Nanobody design against an archaeal nucleotidyltransferase domain-containing protein

Target sequence: MSRDKLHPPALEKFLHEVNKKYSERIDKVILFGSYARGDYTQESDIDLLVVWKGKLLEGWEDLENIAADILVEYGVVISLKIVSPEEYKAMIDLQMPFIQTLEREGVVFG

Starting nanobody, numbered sequentially along the chain: EVQLVESGGGVVQPGGSLRLSCVASRISPDIEYMAWYRQTPGNQRDWLATITNEQRAVYADSVKGRFTVSRDNAKNTVYLQMNSLRPEDTALYYCRDTEPFYWGQGTLVTVSS

Predicted starting complex, target first:
């Protein structure tokens, strides 16, 4: 349990389902926010950035369906930011404060 | 939490210009990042440009040199100036902040003779 403090059961289930169904369309998944810092509460969302190589509309629909199942089963909201690799690169090129925050505290999967 | 509304679409001839608007309908003026996307029928939704609240912008190669994004922070509005339009620019155009909520209805641009 303590070794998995940054990977609560809801997050673990989400990542398992996403990898099982869509692994070839995922460039990376980055956990950020209170769950990445370890200071989350029961009301906190699990914040994820997904760099998605497939069609963005399909990624949004497919990943939100998994997130909806997690909400039903675990009572936890997964808040998704879904971007293409080109857009992710643009965020880096712009040196957006969000990217700097991800670099300091984000937890990368994949 | 921010709600965004796109407008300014229409029908234009090849070589023409249009200016799209995206207005934040919430009272939160500190939207740090805004992005434009487009989707043609049967195709994926493509990222076009991102602009920061400090007016720095990056563009997808497909529109670089023809499209310019700008923003008026006092009005919580982001603009997409589209010049030298081509038939392949025909699409439903969307704006979004960096929050991964959902897509609006977009504004339709049709480039045809």
């Amino acid at each position: 349990m303590s070794r998995d403090k940054l990977h609560p059961p809801a997050l673990e289930k989400f990542l398992h389902e996403v990898n099982k169904k869509y692994s070839e369309r995922i460039d990376k998944v980055i956990l950020f926010g209170s769950y990445a810092r370890g200071d989350y509460t029961q009301e906190s969302d699990i914040d994820l950035l997904v760099v998605w190589k497939g069609k963005l509309l399909e990624g949004w629909e497919d990943l939100e369906n998994i997130a909806a199942d997690i909400l039903v089963e675990y009572g936890v909201v997964i808040s998704l930011k879904i971007v293409s690799p080109e857009e992710y690169k643009a965020m880096i090129d712009l040196q957006m404060p969000f990217i700097q925050t991800l670099e300091r505290e984000g937890v990368v999967f994949g | 939490e921010v709600q965004l509304v796109e407008s300014g679409g229409g029908v234009v001839q090849p070589g023409g210009s249009l200016r799209l608007s995206c207005v934040a309908s919430r009272i939160s003026p500190d939207i740090e990042y805004m992005a434009w996307y487009r989707q043609t029928p049967g195709n994926q939704r493509d990222w076009l440009a991102t602009i920061t609240n400090e007016q720095r912008a990056v563009y997808a190669d497909s529109v670089k040199g023809r499209f310019t994004v700008s923003r008026d922070n006092a009005k919580n509005t982001v603009y997409l100036q589209m010049n030298s339009l081509r038939p392949e620019d025909t699409a439903l155009y969307y704006c979004r902040d960096t929050e991964p909520f959902y897509w609006g209805q977009g504004t339709l641009v049709t480039v045809s003779s």

Every structure and effect described here is computed, and none comes from a binding experiment.

1. With the binder's Arg56 changed to Glu and Arg96 to Tyr, the complex is predicted to be less stable. In the parent sequence, Arg56 in CDR2 rests against target Leu94 and hydrogen-bonds to its backbone, while Arg96 in CDR3 forms a salt bridge with target Glu87. The variant has no reliable placement on the target, so the loss cannot be traced to either change. Both are dropped.

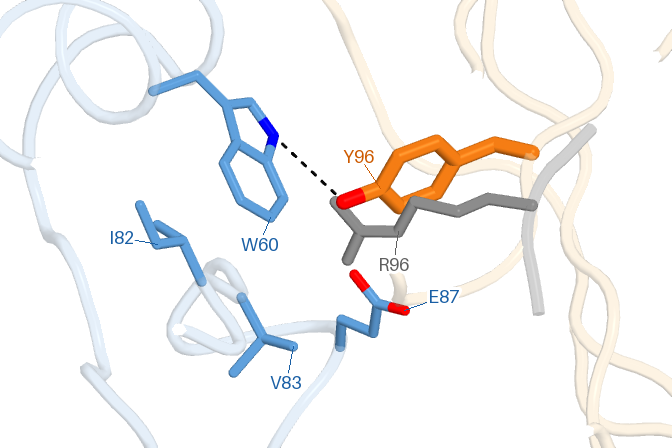
Arg96 to Tyr near target Ile82 and Glu87, with the old side chain gray, the new one orange and target residues blue. Only one of the repeated predictions is pictured each time, with dashes for its possible hydrogen bonds; the text follows the consensus of the predictions, so the two can differ.

2. Introducing Arg96 to Ile, Pro100 to Thr and Tyr102 to Arg into CDR3 leaves predicted affinity about unchanged. The salt bridge to target Glu87 disappears, as does Pro100's faint contact with target Trp60 and Lys81, and none of the new residues touches the target consistently. The bridge therefore seems dispensable in this setting. The parent stays.

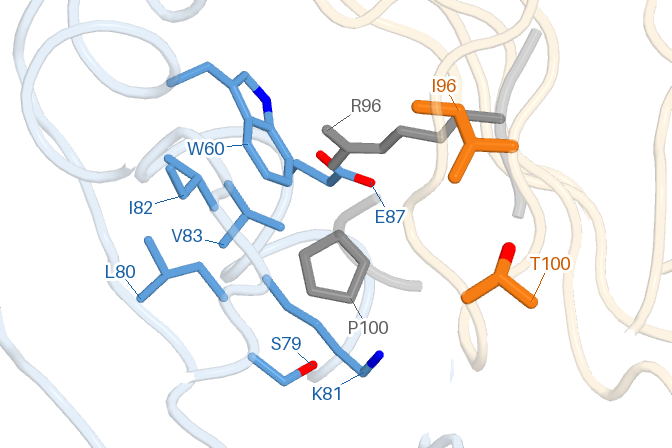
Arg96 to Ile and Pro100 to Thr, with target Trp60, Lys81 and Glu87.

3. For Tyr33 to Arg with Pro100 to Asn, modelled binding falls far behind the parent's, and the arrangement of the complex becomes uncertain. Tyr33 in CDR1 had been lying against target Met96 and Phe98. A charged side chain probably suits that greasy surface poorly, although the CDR3 change may also contribute. Neither is kept.

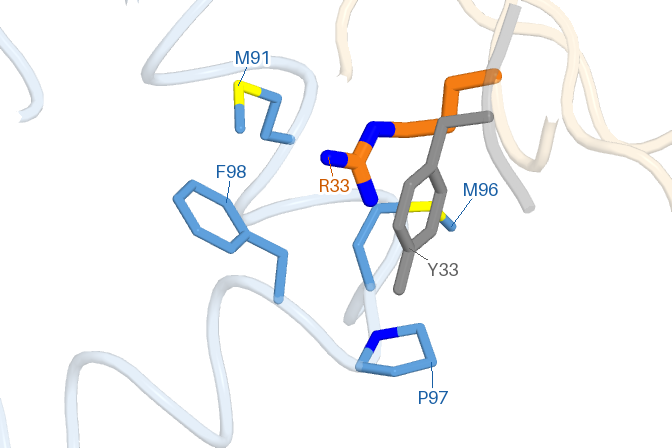
Tyr33 to Arg beside target Met91, Met96 and Phe98.

4. Following Tyr33 to Asn and Arg56 to Tyr, the computed complex is less stable, with no dependable binding geometry. Asparagine is small and polar, a poor substitute for a ring against target Met96 and Phe98, and Arg56's hydrogen bond to target Leu94 is given up too. Either could matter, and the parent is retained.

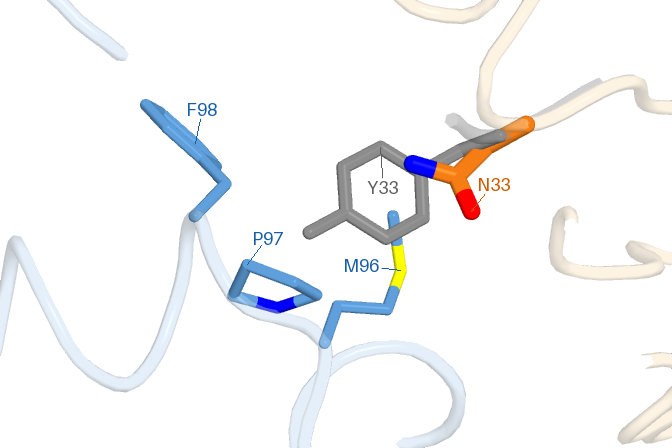
Tyr33 to Asn beside target Met96, Pro97 and Phe98.

5. Changing Glu99 to Ser and Phe101 to Met in CDR3 lowers predicted affinity. Glu99 only grazes target Lys81 in the parent, and Phe101 only brushes target Trp60, Glu64 and Leu80. Such light contacts do not explain why the variant fails to settle into a clear position. It is set aside.

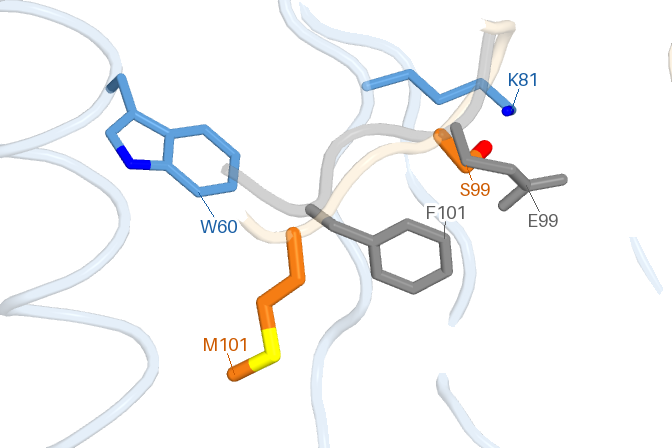
Glu99 to Ser and Phe101 to Met, laid onto the parent's pose near target Trp60 and Lys81.

6. Binding by the variant with Tyr33 to Leu and Thr50 to Val is predicted to surpass the parent's. Leu33 meets target Met91 and Met96 in place of Met96 and Phe98. In CDR2, Val50 lightly touches target Glu87, Ala90 and Leu94, where Thr50 sat firmly against Leu94. The whole binder shifts: its Tyr37 gains a hydrogen bond to target Ser84, and its Arg96 and Trp103 reach target Leu56, while its Trp47 and Thr52 lose some contacts. Two nonpolar replacements plausibly suit this mostly hydrophobic patch, though their effects cannot be separated. This becomes the parent sequence.

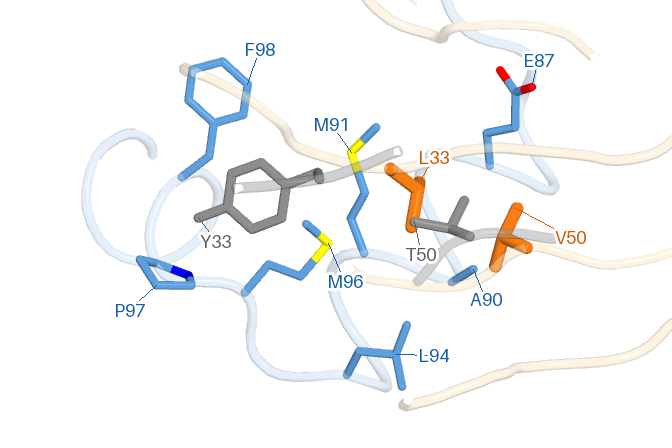
Tyr33 to Leu and Thr50 to Val, facing target Ala90, Met91, Leu94 and Met96.

7. After Asp30 to Ile and Ile31 to Leu in CDR1, the modelled complex is about equally stable. In the shifted parent, Asp30 forms a salt bridge with target Lys81, and Ile31 touches target Lys81 and Met91. Neither replacement holds a contact, which suggests that these interactions add little. The changes are not adopted.

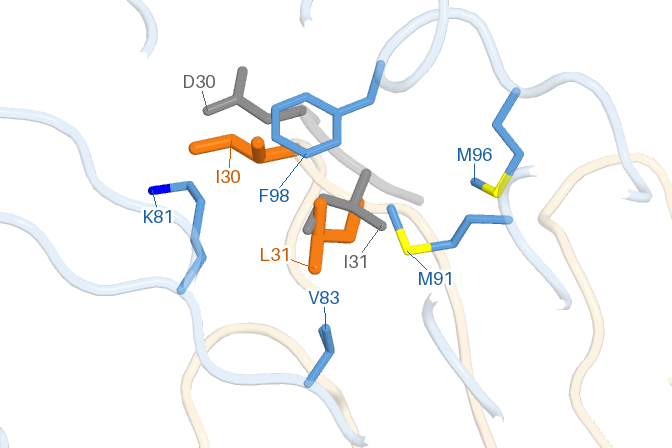
Asp30 to Ile and Ile31 to Leu near target Lys81 and Met91.

8. Introducing Ile31 to Met and Leu33 to Met makes no real difference to expected affinity. Met31 loses touch with the target, while Met33 keeps target Met91 and Met96 and adds Glu87. The binder's Trp103 also picks up target Leu57. Position 33 appears to tolerate another hydrophobic side chain, but the parent stands.

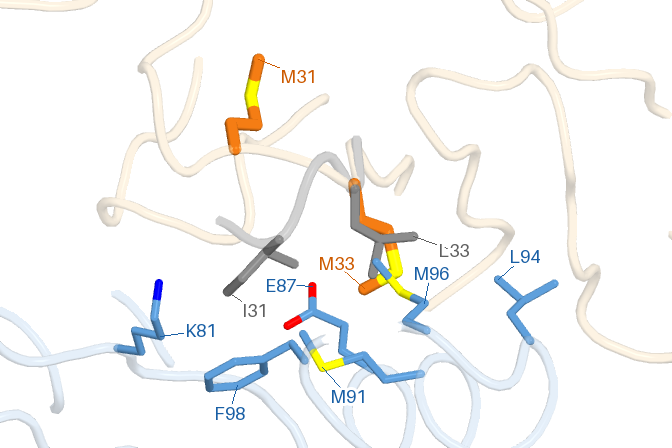
Ile31 to Met and Leu33 to Met, with target Lys81, Glu87, Met91 and Met96.

9. With Arg56 to Ser and Glu99 to Leu, computed binding exceeds the parent's. Ser56 gives up the hydrogen bond to target Leu94 and barely reaches that residue. Leu99 trades a salt bridge with target Lys81 for packing against Lys81, Met91 and Phe98. Lysine's long carbon chain makes a good partner for leucine, and burying these nonpolar surfaces may outweigh the lost polar bonds. Both changes carry forward.

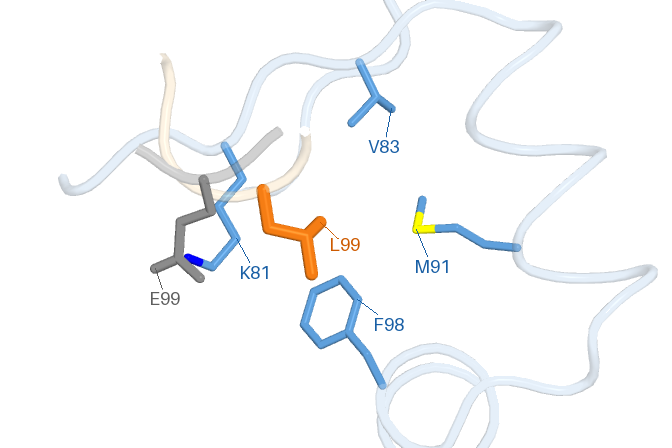
Glu99 to Leu among target Lys81, Met91 and Phe98.

10. Following Ile31 to Leu and Leu33 to Phe, the complex is predicted to be more stable. Position 31 now has no lasting target contact with either side chain. Phe33 keeps target Met91 and Met96 and extends to Glu87 and Ala90. The broader nonpolar ring is the likelier source of the gain, although it is not tested alone. The pair enters the parent sequence.

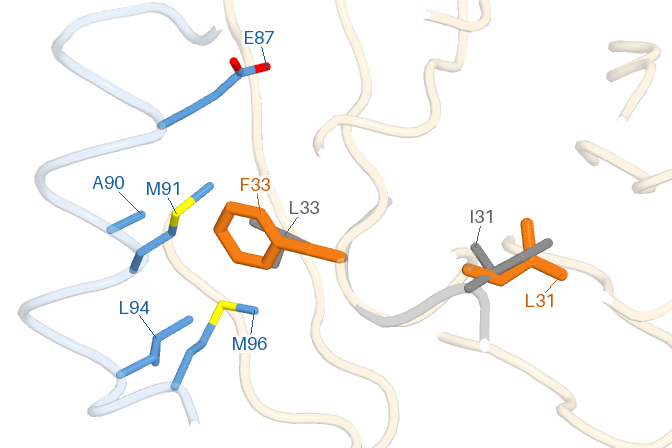
Ile31 to Leu and Leu33 to Phe, with target Glu87, Ala90, Met91 and Met96.

11. Introducing Thr52 to Gly, Pro100 to Gly and Phe101 to Gln raises predicted affinity. Gly52 keeps only a trace of threonine's contact with target Leu94 and Met96, and position 100 stays clear of the target. Gln101 leaves target Leu56 and Leu57, keeps Trp60, adds Lys81 and Ile82, and hydrogen-bonds to the Ile82 backbone. Meanwhile the binder's Glu32 settles against target Pro97 and Phe98 and bonds to the Phe98 backbone, as its Phe33 leaves target Glu87 and Ala90. The glycines may give the loops the room and flexibility to form these bonds. All three changes are kept.

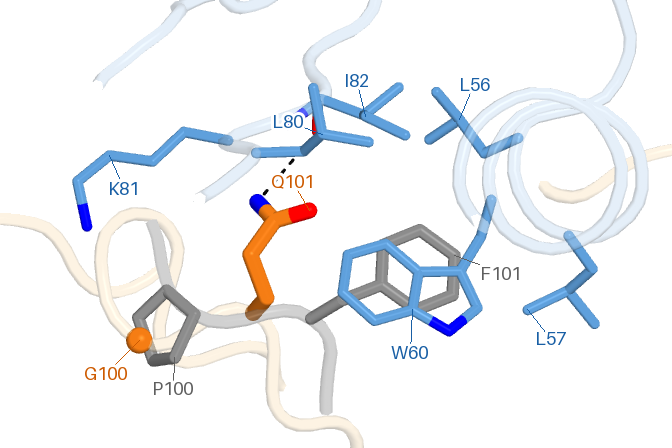
Pro100 to Gly and Phe101 to Gln near target Trp60, Lys81 and Ile82.

12. Predicted binding with Glu32 to Ala and Ala35 to Leu trails the parent's by a wide margin, and no trustworthy pose emerges. Alanine is too short to replace Glu32 along target Met96, Pro97 and Phe98, and its side chain cannot hydrogen-bond. Ala35 only skims target Glu87, but a leucine in this CDR1 position could crowd its neighbours. Both changes are discarded.

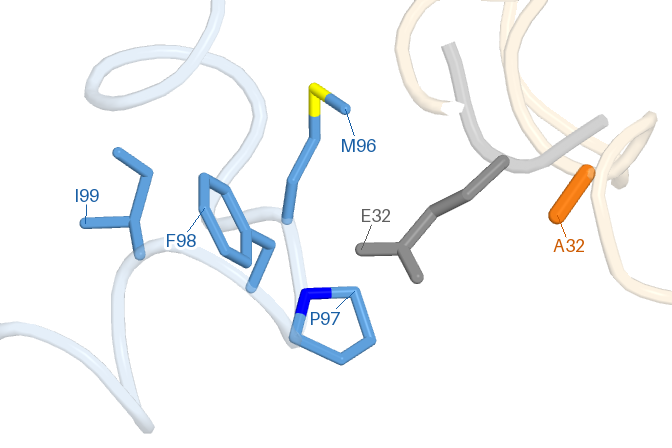
Glu32 to Ala beside target Met96, Pro97 and Phe98.

13. After Val50 to Ile and Gly52 to Phe, the modelled complex is far less stable. Ile50 keeps target Ala90 but swaps Leu94 for Glu87, and Phe52 covers target Met96 and Pro97. The binder's Glu32 loses those same two residues and its bond to the Phe98 backbone, so the ring seems to displace it. Extra packing by the binder's Arg96 and Leu99 does not compensate, and the parent remains.

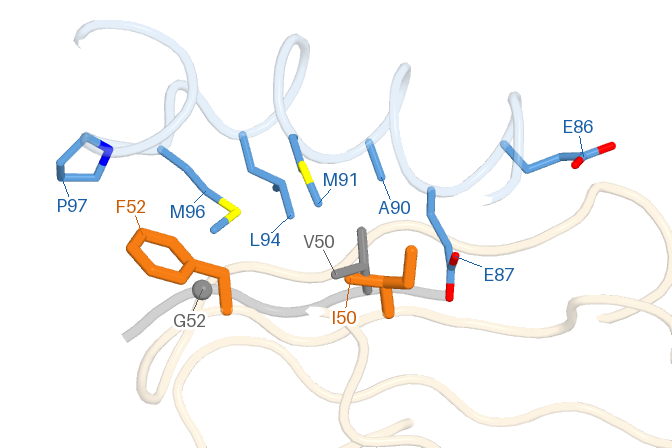
Val50 to Ile and Gly52 to Phe, with target Ala90, Leu94, Met96 and Pro97.

14. Changing Gly52 to Trp and Gln101 to Phe sharply decreases expected affinity. Trp52 spreads over target Leu94, Met96 and Pro97, and the binder's Glu32 loses the same contacts as before. Phe101 touches target Leu56, Leu57, Trp60 and Ile82 but cannot make glutamine's hydrogen bond. The added hydrophobic contact apparently fails to repay the lost bonds to the target backbone. Neither change is retained.

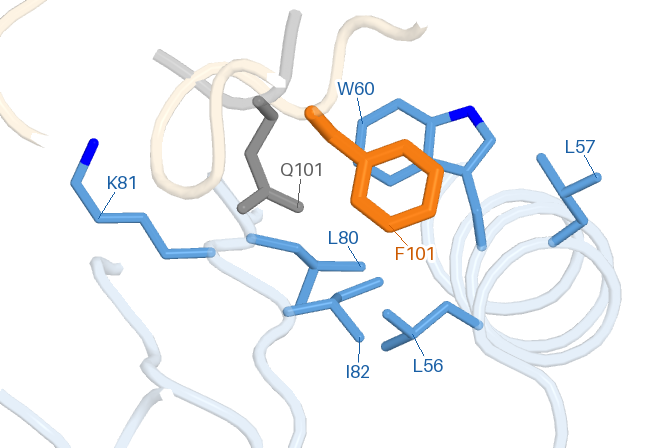
Gln101 to Phe among target Leu56, Leu57, Trp60 and Ile82.

15. Binding by the variant with Ser56 to Asn and Gln101 to Ile is computed to trail the parent's. Asn56 sits more closely against target Leu94, but Ile101 keeps only target Trp60, losing Lys81 and the bond to Ile82. Other contacts rearrange, with both gains and losses. Since Gly52 is untouched here, the result adds to the case that Gln101 matters, without isolating it. The parent stays.

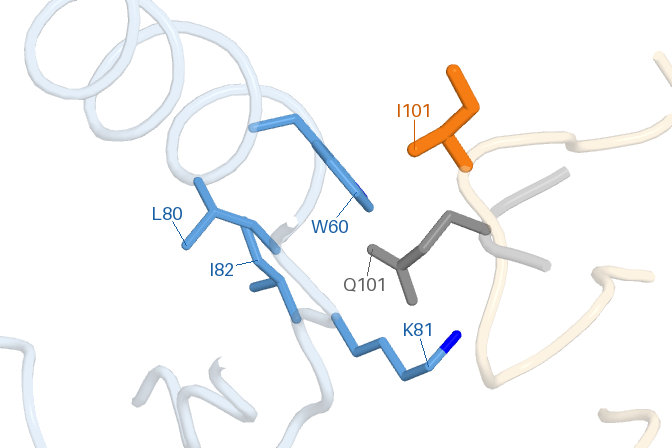
Gln101 to Ile near target Trp60, Lys81 and Ile82.

16. Following Arg96 to Phe, Leu99 to Asp and Gln101 to Trp, the predicted complex is much less stable. Arg96 had bonded to target Glu87 and the Ile82 backbone, and Leu99 had rested on target Lys81 and Phe98, with a backbone hydrogen bond to Lys81. Neither replacement stays in contact, and Trp101 touches only target Lys81 and Val83. The binder shifts, its Glu32 loses its hold, and its Asp61 approaches the similarly charged target Glu86. Removing several CDR3 anchors together probably explains the drop, and the changes are dropped.

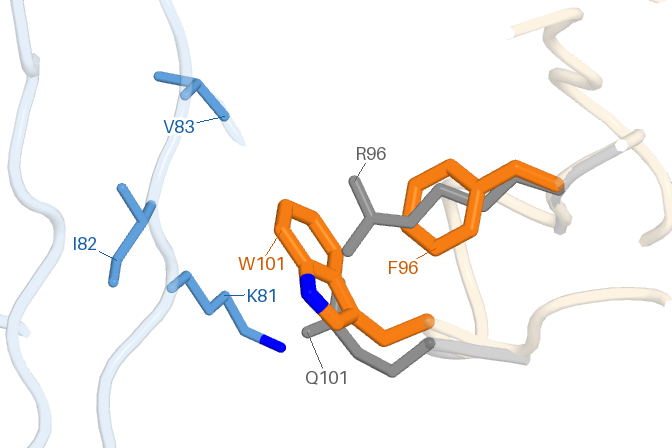
Arg96 to Phe and Gln101 to Trp near target Lys81, Ile82 and Val83, with the old binder laid onto the new pose.

The best design overall is variant 11, which has a confidently modelled interface and is predicted to bind far better than the starting nanobody. It carries Leu31, Phe33, Val50, Gly52, Ser56, Leu99, Gly100 and Gln101.

Final sequence: EVQLVESGGGVVQPGGSLRLSCVASRISPDLEFMAWYRQTPGNQRDWLAVIGNEQSAVYADSVKGRFTVSRDNAKNTVYLQMNSLRPEDTALYYCRDTLGQYWGQGTLVTVSS

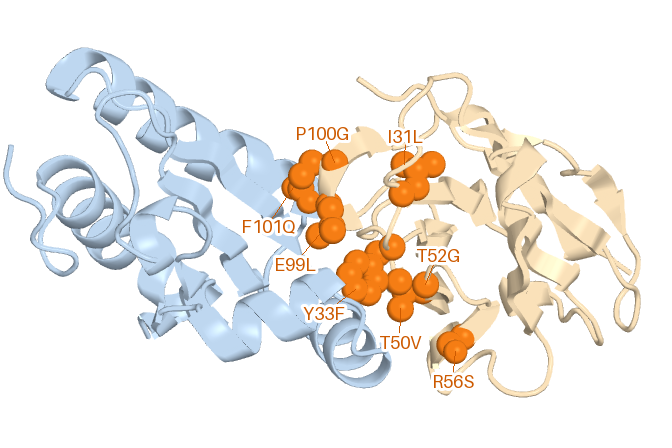
The final complex, with the target pale blue, the binder pale orange and side chains that differ from the start as orange spheres.

The predictions favor nonpolar cover for the target patch formed by Ala90, Met91, Leu94, Met96 and Phe98, supplied by the binder's Phe33, Val50 and Leu99. Around it they favor side chains that hydrogen-bond to the target backbone, with Glu32 reaching Phe98 and Gln101 reaching Ile82. The binder's Tyr37, Arg96 and Thr98 give target Glu87 polar partners, although Arg96 is replaceable early on. Framework residues Tyr37, Trp47 and Trp103 cover target Leu56, Leu57, Glu86 and Ala90, but are never varied.

The modelled results argue for keeping binder position 52 small, and against aromatic bulk there, charged or small polar residues at 33, shortening Glu32, or swapping Gln101 for a hydrophobic residue. Because every variant combines changes, these preferences for single positions remain inferences.